Interviewer: One loop glutamate on the target, the photosystem II reaction center protein Psb28 of Synechococcus elongatus, sits ringed by tyrosines and basic side chains from an antibody Fv.

The target sequence is: MSAAIQFTRGIDEPVVPDVRLTRSRDGQNGTATFYFDEPQALVGEVRQDITGMYLLDDEGELATREVKAKFINGQPAGLEAVYLMRSPEEWDRFMRFMQRYAEANGLGFTEA

The starting Fv is: VH: EVQLLESGGGLVQPGGSLRLSCAASGFTFDDHRMSWVRQAPGKGLEWVSSISLNLPGLYYADSVKGRFTISRDNSKNTLYLQMNSLRAEDTAVYYCARHRWFRGGPDSLTIVWGQGTTVTVSS VL: QAVLTQPASLSASPGASASLTCTLRSGISVGGYYIYWYQQKPGSPPQYLLRYYSDSIKQQGSGVPSRFSGSKDASANAGILLISGLQSEDEADYYCMIKHNNGYVFGGGTKLTVL

Folding the sequences together gives this model.
């Protein structure tokens, strides 16, 4: 029904990321790298550290702890997160999330 | 240095089509989200559409949804806007714009505009 | 209702200061937005001036004089572009912009006249 990305559980990140995908030739491994320019998670009055990225849809939650904040001249600039997929089934599940996320945000889903 | 050069504008009748191009140089095109922004004669700026390199990719203003299609060819460092079912209110200078990329060097941390190409929709 | 509202025109004397406002509509709060500012001179494309989120989170555009600065007025729900020490070349149209609802929204622009 809806899909969202969170860096603090319960708080949707409204900034839409650029997601760059790589996949092994045999389809057994994949990597999605998320780039959030000027995300809200870096400027809110949140006492809790960003400990992960949570991808939420009707099928449940996908998560990664590989999240790095990027600062330029001491100011927050962006977030980078890496989501690993270790099977074709995980790849397909991730792609379903991305389709739902695009639809929930009124975006055209395209492949590069 | 960084350059964006729009082309493909012209005079077209209502209901017609045009395809705009934006040739990019002087930066890593693949890294940047790209946009079209237009300005009607004597009016303000209006964002039209954006495209990201990968996923999710396509953003449209409500005024152009279903009529305009944004695309890019990263091998040619070129951004496109296919405009169909054109209306008089689409008359404007169309600017290509490059968004910032926080992972890049200093030249990547700025928003860059092209010089524009003029579209006139008139009988 | 317009998402961003700017006064259509503003006049000020050389050497004085001009304060250009960019008011967000009710229902959205200026405190949650990066406010981008652009300058446009006749016959030219817009040029990026600066963006402002807070005094600790802001960016001056390359080559933009320090007499241009950003701020926010929370009680007015507005972003502010301050231009001090006005010079004749500052006469231009000024646009604010925010990232909103997965797109970009511009204000209607303010024509600044330096008399």
């Amino acid at each position: 029904m809806s899909a969202a990305i969170q860096f603090t559980r319960g708080i949707d990140e409204p900034v839409v990321p650029d997601v760059r995908l790589t996949r092994s030739r045999d389809g057994q491994n994949g990597t999605a790298t998320f780039y959030f320019d000027e995300p809200q998670a870096l400027v809110g009055e949140v006492r809790q550290d960003i400990t992960g990225m949570y991808l939420l849809d009707d099928e449940g939650e996908l998560a990664t702890r590989e999240v790095k904040a990027k600062f330029i001249n001491g100011q927050p600039a962006g977030l980078e997160a890496v989501y690993l997929m270790r099977s074709p089934e995980e790849w397909d599940r991730f792609m379903r999330f991305m389709q739902r996320y695009a639809e929930a945000n009124g975006l055209g889903f395209t492949e590069a | 240095e960084v350059q964006l050069l729009e082309s493909g504008g012209g005079l077209v009748q209502p209901g017609g089509s045009l395809r705009l191009s934006c040739a990019a140089s002087g930066f890593t095109f693949d890294d940047h989200r790209m946009s079209w922004v237009r300005q009607a004669p004597g009016k303000g700026l209006e964002w039209v559409s954006s495209i990201s390199l990968n996923l999710p990719g396509l953003y449209y203003a409500d005024s152009v949804k279903g009529r305009f299609t944004i695309s890019r060819d990263n091998s040619k460092n070129t951004l496109y806007l296919q405009m169909n079912s054109l209306r008089a209110e689409d008359t404007a200078v169309y600017y290509c714009a490059r968004h910032r990329w926080f992972r890049g060097g200093p030249d990547s941390l700025t928003i860059v505009w092209g010089q524009g190409t003029t579209v006139t929709v008139s009988s | 209702q317009a998402v961003l509202t700017q006064p259509a025109s503003l006049s000020a004397s050389p050497g004085a200061s001009a304060s250009l406002t960019c008011t967000l509509r009710s229902g959205i709060s200026v405190g949650g937005y990066y406010i981008y500012w652009y300058q446009q001179k006749p016959g030219s494309p817009p040029q990026y001036l600066l963006r402002y989120y807070s005094d600790s989170i802001k960016q001056q555009g390359s080559g933009v004089p320090s007499r241009f600065s950003g701020s926010k007025d929370a009680s007015a729900n507005a972003g502010i572009l301050l231009i001090s020490g006005l010079q004749s070349e500052d006469e231009a149209d000024y646009y604010c912009m925010i990232k909103h609802n997965n797109g970009y929204v511009f204000g209607g622009g303010t024509k600044l006249t330096v008399l």

How should I read the comparisons?

Designer: The structures and binding effects are all model predictions, and experiments might show something different. That glutamate is E38. Target residues have no prefix, while H: and L: mark the binder's heavy and light chains, each numbered sequentially. Every design is compared with the working design, the best so far.

Interviewer: Take H:R33Y + L:Y34H + L:K99H. H:R33 pairs with D18 and bonds to the V16 backbone, L:Y34 rests against E38 and V43, and L:K99 bridges D37 and E38. What happens?

Designer: The combination is predicted to be very damaging. H:Y33 lies against D18, L:H34 keeps the tyrosine's neighbours, and L:H99 touches V15 and bonds to the D37 backbone. Losing salt bridges to three acidic residues probably hurts, though no single mutation can be blamed.

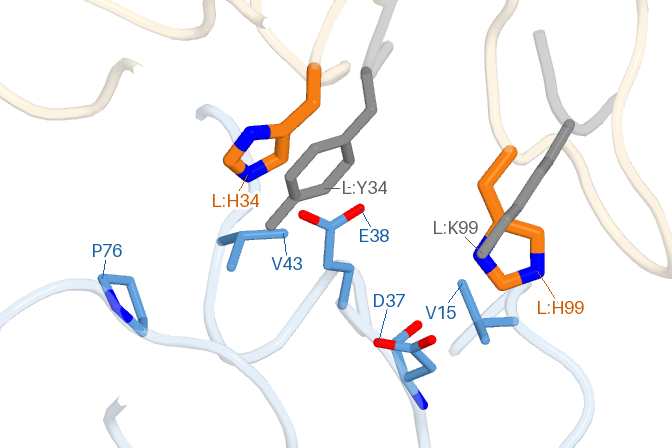
L:Y34H and L:K99H near V15, D37, E38 and V43, with old side chains gray, new ones orange and target residues blue. Only one of the repeated predictions is pictured each time, with dashes for its possible hydrogen bonds; the description keeps to bonds found in a majority of the models.

Interviewer: What about L:Y34F alone, at that CDR-L1 contact with E38 and V43?

Designer: It comes out behind in the prediction. Phenylalanine touches the same two residues, so the contacts don't explain the cost of removing the hydroxyl.

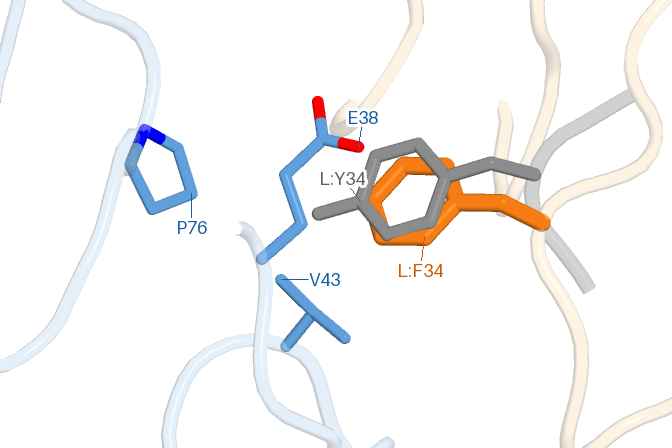
L:Y34F beside E38, V43 and P76.

Interviewer: In CDR-H1, H:D31 forms a salt bridge with R20. How does H:D31W fare?

Designer: The modelled interface deteriorates sharply. Tryptophan lies against R20 and Y35, but the charge pair is gone, and the light chain loses hydrogen bonds to E38 and Q40. The bulky ring may shift the whole Fv, besides removing a good partner for R20.

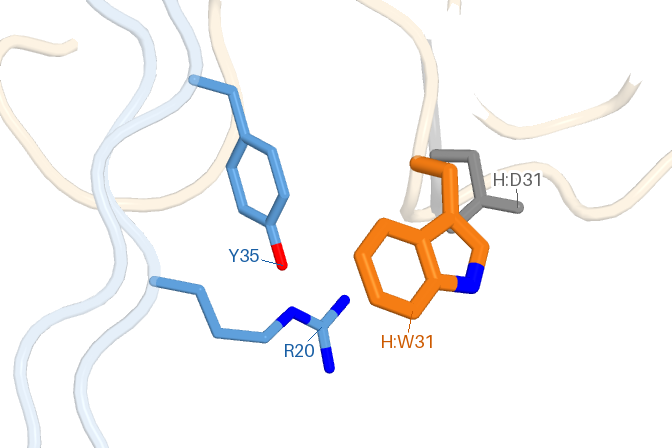
H:D31W beside R20 and Y35.

Interviewer: And L:I57V, where the CDR-L2 isoleucine touches V43 and P76?

Designer: That is predicted to be neutral, so the starting Fv remains the working design. Valine, one carbon smaller, keeps P76 and loses V43, suggesting that this particular contact contributes little.

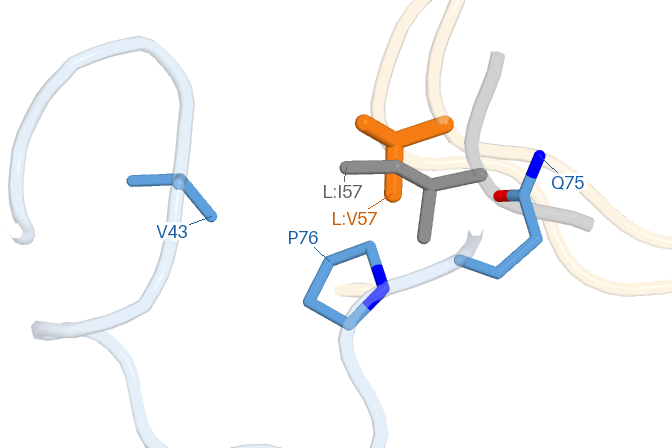
L:I57V near V43, Q75 and P76.

Interviewer: L:Y36, in CDR-L1, hydrogen-bonds to E38. What does L:Y36K do?

Designer: It is predicted to stabilize the complex and joins the working design. Lysine makes a salt bridge with E38, and elsewhere H:L53 gains contact with Y35. The charge pair plausibly helps in this setting, although its value may depend on the other residues around the glutamate.

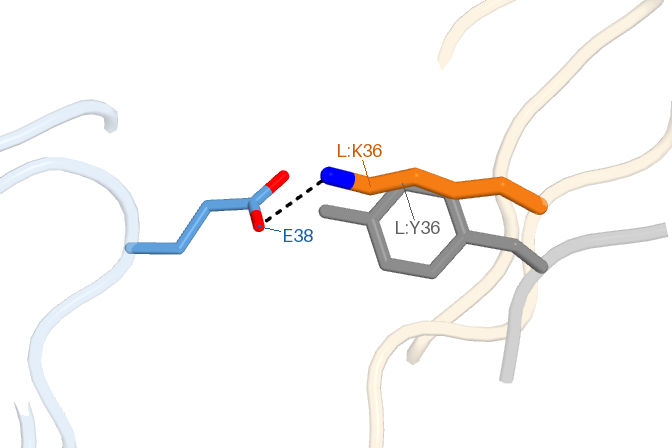
L:Y36K beside E38.

Interviewer: With that lysine present, what about L:Y34R, replacing the ring against E38 and V43?

Designer: The prediction is about level, and the tyrosine stays. Arginine forms a salt bridge with E38 and bonds to its backbone, but L:K36 loses its own bridge. The two cations seem to compete for one carboxylate.

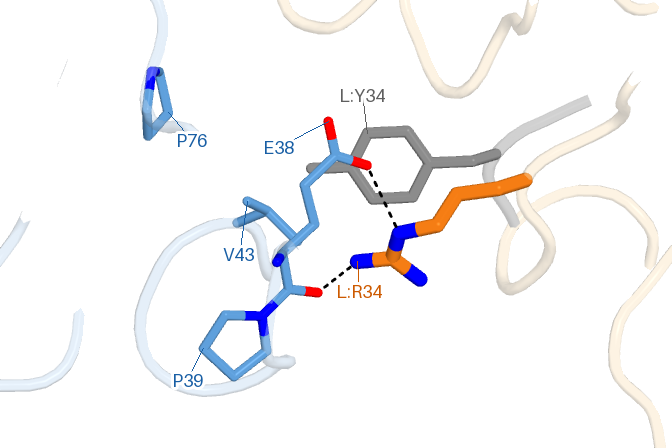
L:Y34R near E38, P39, V43 and P76.

Interviewer: Consider H:G57L + L:Y34F + L:K99R. H:G57 in CDR-H2 only grazes G108 and T110, L:Y34 contacts E38 and V43, and L:K99 in CDR-L3 pairs with D37 and E38.

Designer: This design comes out ahead in the prediction, and all three mutations carry forward. H:L57 reaches L107, L:F34 keeps the tyrosine's contacts, and L:R99 trades both salt bridges for a hydrogen bond to the V16 backbone. Added hydrophobic contact from the leucine is an appealing explanation, but neither it nor the arginine is isolated here. L:Y34F alone is predicted to be deleterious in the starting Fv, so it may not be helping.

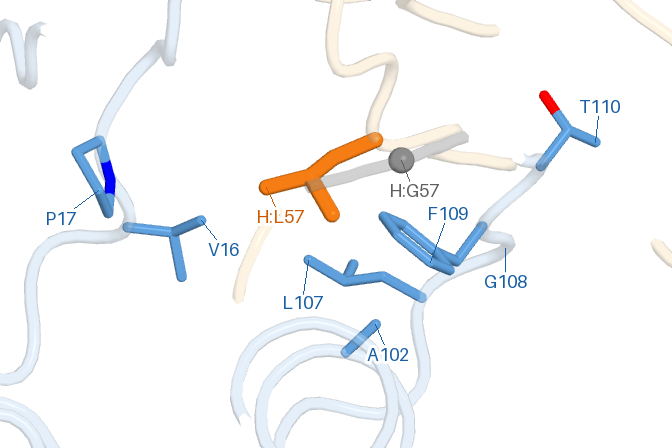
H:G57L among V16, A102, L107, G108 and T110.

Interviewer: How about H:L55G + H:H99D + H:R100P? H:L55 makes a backbone hydrogen bond with V19 and nestles among V19, L21, F94, M98 and F109. In CDR-H3, H:H99 has no steady target contact, and H:R100 pairs with D37.

Designer: Together they are predicted to destabilize the complex. H:G55 merely brushes T110, H:D99 still has no steady partner, and H:P100 scarcely reaches D37. Vacating a hydrophobic patch and removing a salt bridge are both likely costs, but their shares can't be separated.

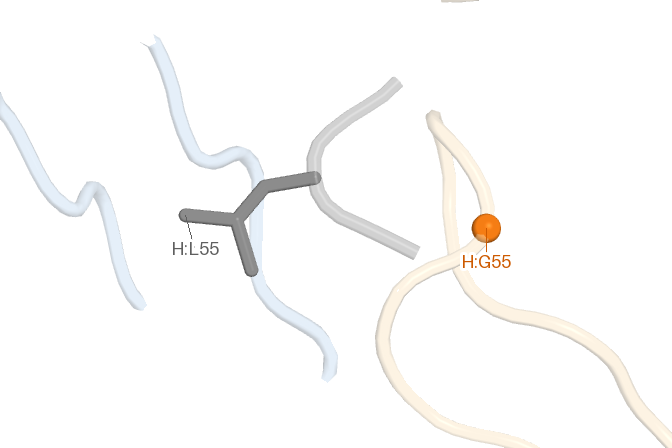
H:L55G, with the old binder laid onto the new pose and no target residue close enough to be drawn.

Interviewer: In CDR-H2, H:L53 lies against D18, V19 and Y35. What follows from H:L53I?

Designer: It is predicted to be tolerated, with no gain, so leucine stays. Isoleucine keeps those neighbours and adds R20. An equally large aliphatic side chain apparently covers this strand surface about as well, despite branching differently.

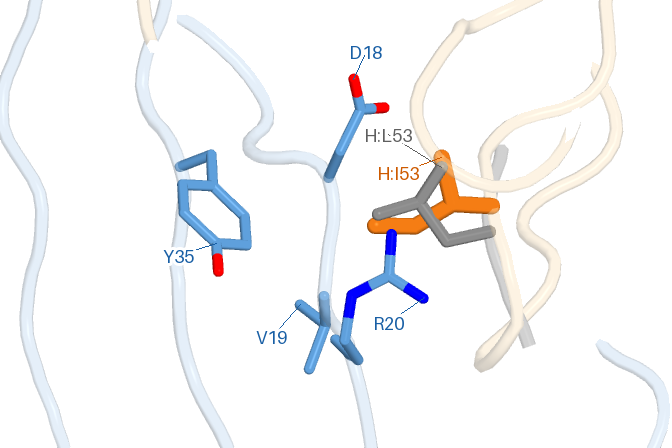
H:L53I beside D18, V19, R20 and Y35.

Interviewer: And H:P106V, where the CDR-H3 proline touches I72 and N73?

Designer: The modelled interface neither improves nor deteriorates, and proline is retained. Valine meets the same two residues, so a small nonpolar side chain may be enough without the ring's backbone constraint.

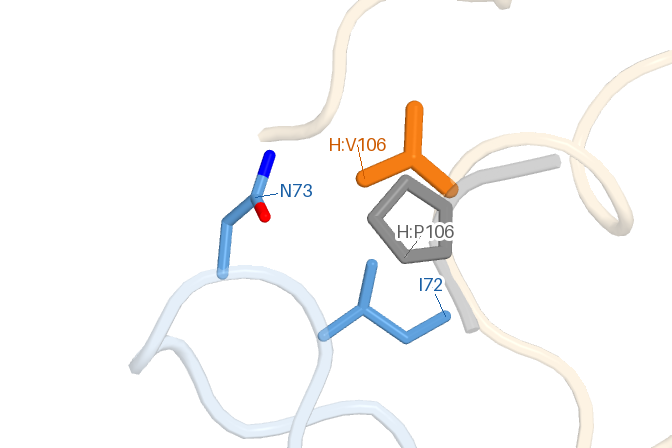
H:P106V beside I72 and N73.

Interviewer: L:R99 now bonds to the V16 backbone. What happens with L:R99L?

Designer: The mutation is predicted to be neutral and isn't kept. Leucine gives up that bond and rests against D37, while H:R33 picks up the V16 backbone and H:R100 gains a bridge to E38. Those arginines may compensate, making a positive charge here dispensable.

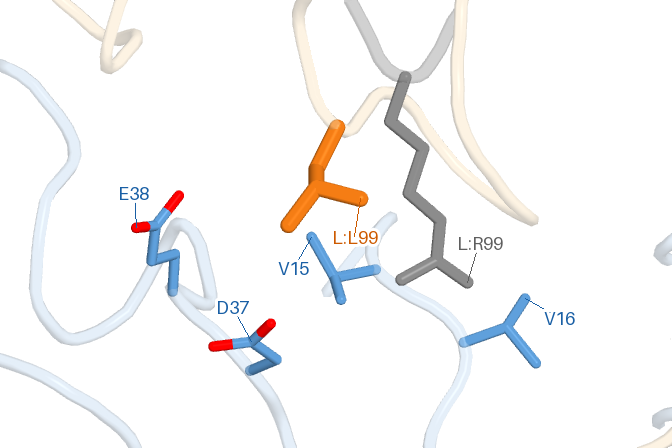
L:R99L near V15, V16, D37 and E38.

Interviewer: What does L:I57V do in this working design, where the isoleucine still touches V43 and P76?

Designer: Again it comes out level in the prediction, and isoleucine remains. This time valine reaches both residues. The small nonpolar patch seems to accept either size.

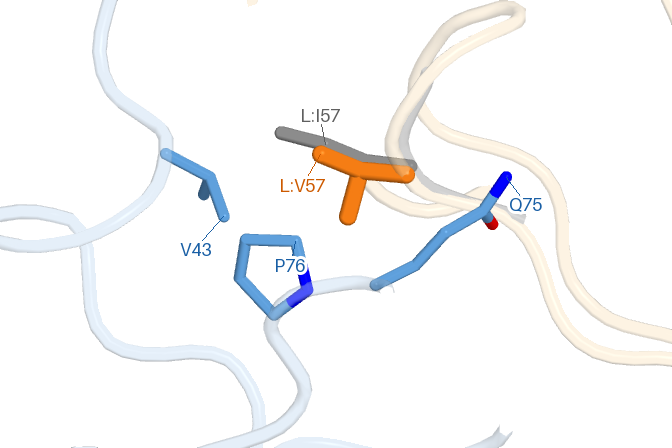
L:I57V alongside V43, Q75 and P76.

Interviewer: H:S52 in CDR-H2 sits against D18. How does H:S52G compare?

Designer: Predicted binding is essentially unchanged, so serine is kept. Glycine hardly reaches D18, which suggests that the serine's contact adds little, or that small gains elsewhere, such as H:Y59 against V16, offset its loss.

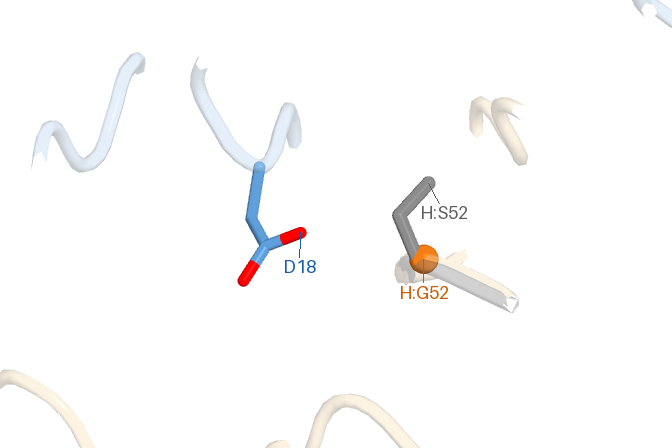
H:S52G beside D18.

Interviewer: What about L:K36Y, which puts tyrosine back in place of the lysine bridging to E38?

Designer: It is predicted to be slightly advantageous and enters the working design. Tyrosine hydrogen-bonds to E38 again, H:R100 gains a salt bridge to that glutamate, and H:W101 meets Y35. The preference at this position has reversed, with H:G57L + L:Y34F + L:K99R now present. Those mutations may change which partners best share E38, so that neither lysine nor tyrosine is inherently preferable.

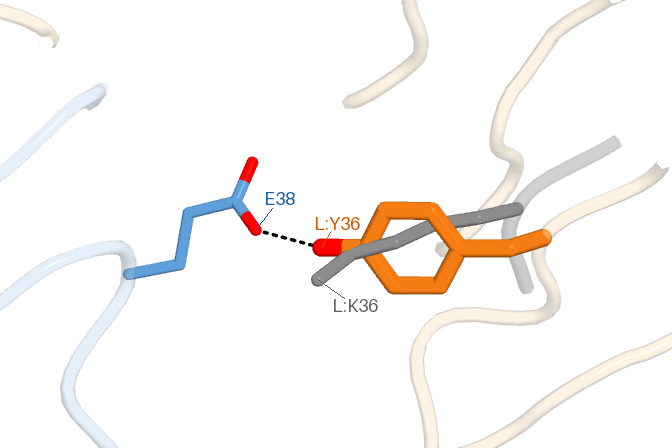
L:K36Y beside E38.

Interviewer: And H:L53V, at the leucine covering D18, V19 and Y35?

Designer: That one is predicted to be deleterious. Valine touches D18 and R20 but loses V19 and Y35. Since isoleucine also branches next to the backbone and is tolerated, the likelier problem is valine's shorter reach.

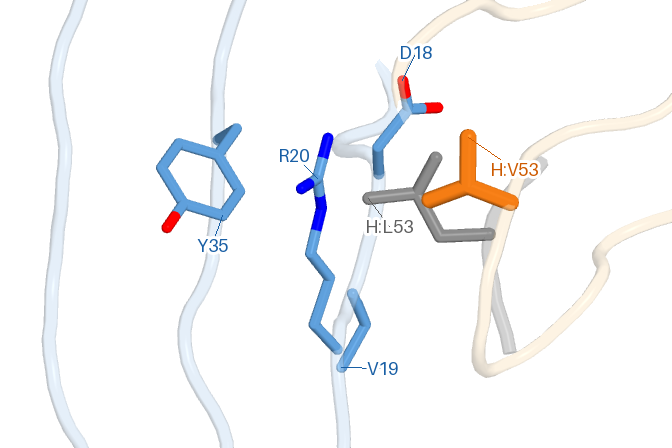
H:L53V near D18, V19, R20 and Y35.

Interviewer: L:F34 rests against E38 and V43. What does L:F34K give?

Designer: No appreciable change is predicted, and phenylalanine stays. Lysine forms a salt bridge with E38 and bonds to its backbone, but no longer touches V43. As with arginine here, new polar contacts appear only to balance what is lost.

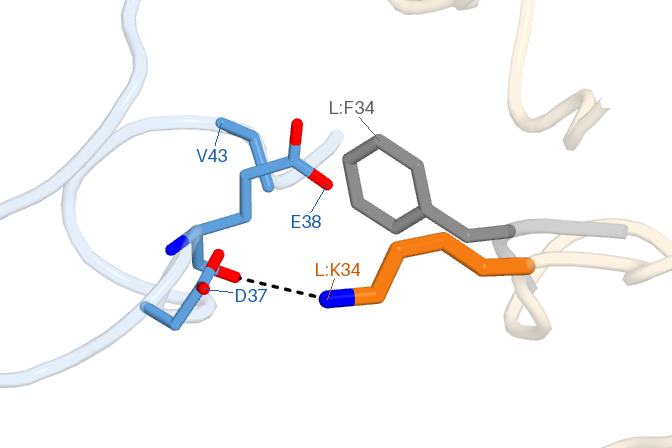
L:F34K near D37, E38 and V43.

Interviewer: Which design is best overall?

Designer: The one carrying H:G57L + L:Y34F + L:K99R, with L:Y36 as at the start. It comes out far ahead of the starting Fv in the prediction, and its interface is modelled with confidence.

Its sequence is: VH: EVQLLESGGGLVQPGGSLRLSCAASGFTFDDHRMSWVRQAPGKGLEWVSSISLNLPLLYYADSVKGRFTISRDNSKNTLYLQMNSLRAEDTAVYYCARHRWFRGGPDSLTIVWGQGTTVTVSS VL: QAVLTQPASLSASPGASASLTCTLRSGISVGGYFIYWYQQKPGSPPQYLLRYYSDSIKQQGSGVPSRFSGSKDASANAGILLISGLQSEDEADYYCMIRHNNGYVFGGGTKLTVL

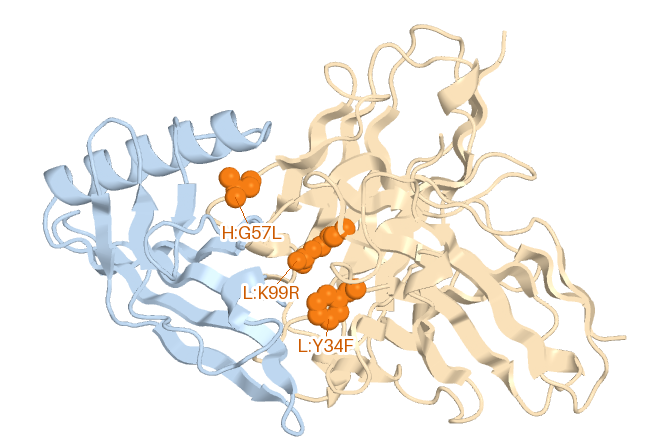
The whole final complex, with the target pale blue, the binder pale orange and the side chains that differ from the start as orange spheres.

Interviewer: So what does this target want from a binder?

Designer: The predictions favor a hydrophobic CDR-H2 held by backbone hydrogen bonds, from H:L55 to V19 and from H:L58 to G108. H:L55 sits among L21, F94, M98 and F109, and H:L57 covers M98 and L107, though both positions change only alongside other mutations. At H:53, leucine or isoleucine has the reach to span V19 and Y35. In CDR-H3, the aromatic H:F102 lies across Y35, F36 and their neighbours, but no design tests its importance.

They also favor complementary charges around that core: H:D31 facing R20, H:R33 facing D18, and H:R100 facing D37 and E38. E38 already has several partners, including L:R51, so another cation at L:34 brings no predicted gain over an aromatic ring, and the choice of tyrosine or lysine at L:36 depends on the surrounding sequence. H:52, H:106, L:57 and L:99 allow some variation.

The predictions argue against replacing H:D31 with a bulky aromatic, shortening H:L53 to valine, and combining mutations that strip away the H:L55 side chain or several salt bridges across D18, D37 and E38 at once.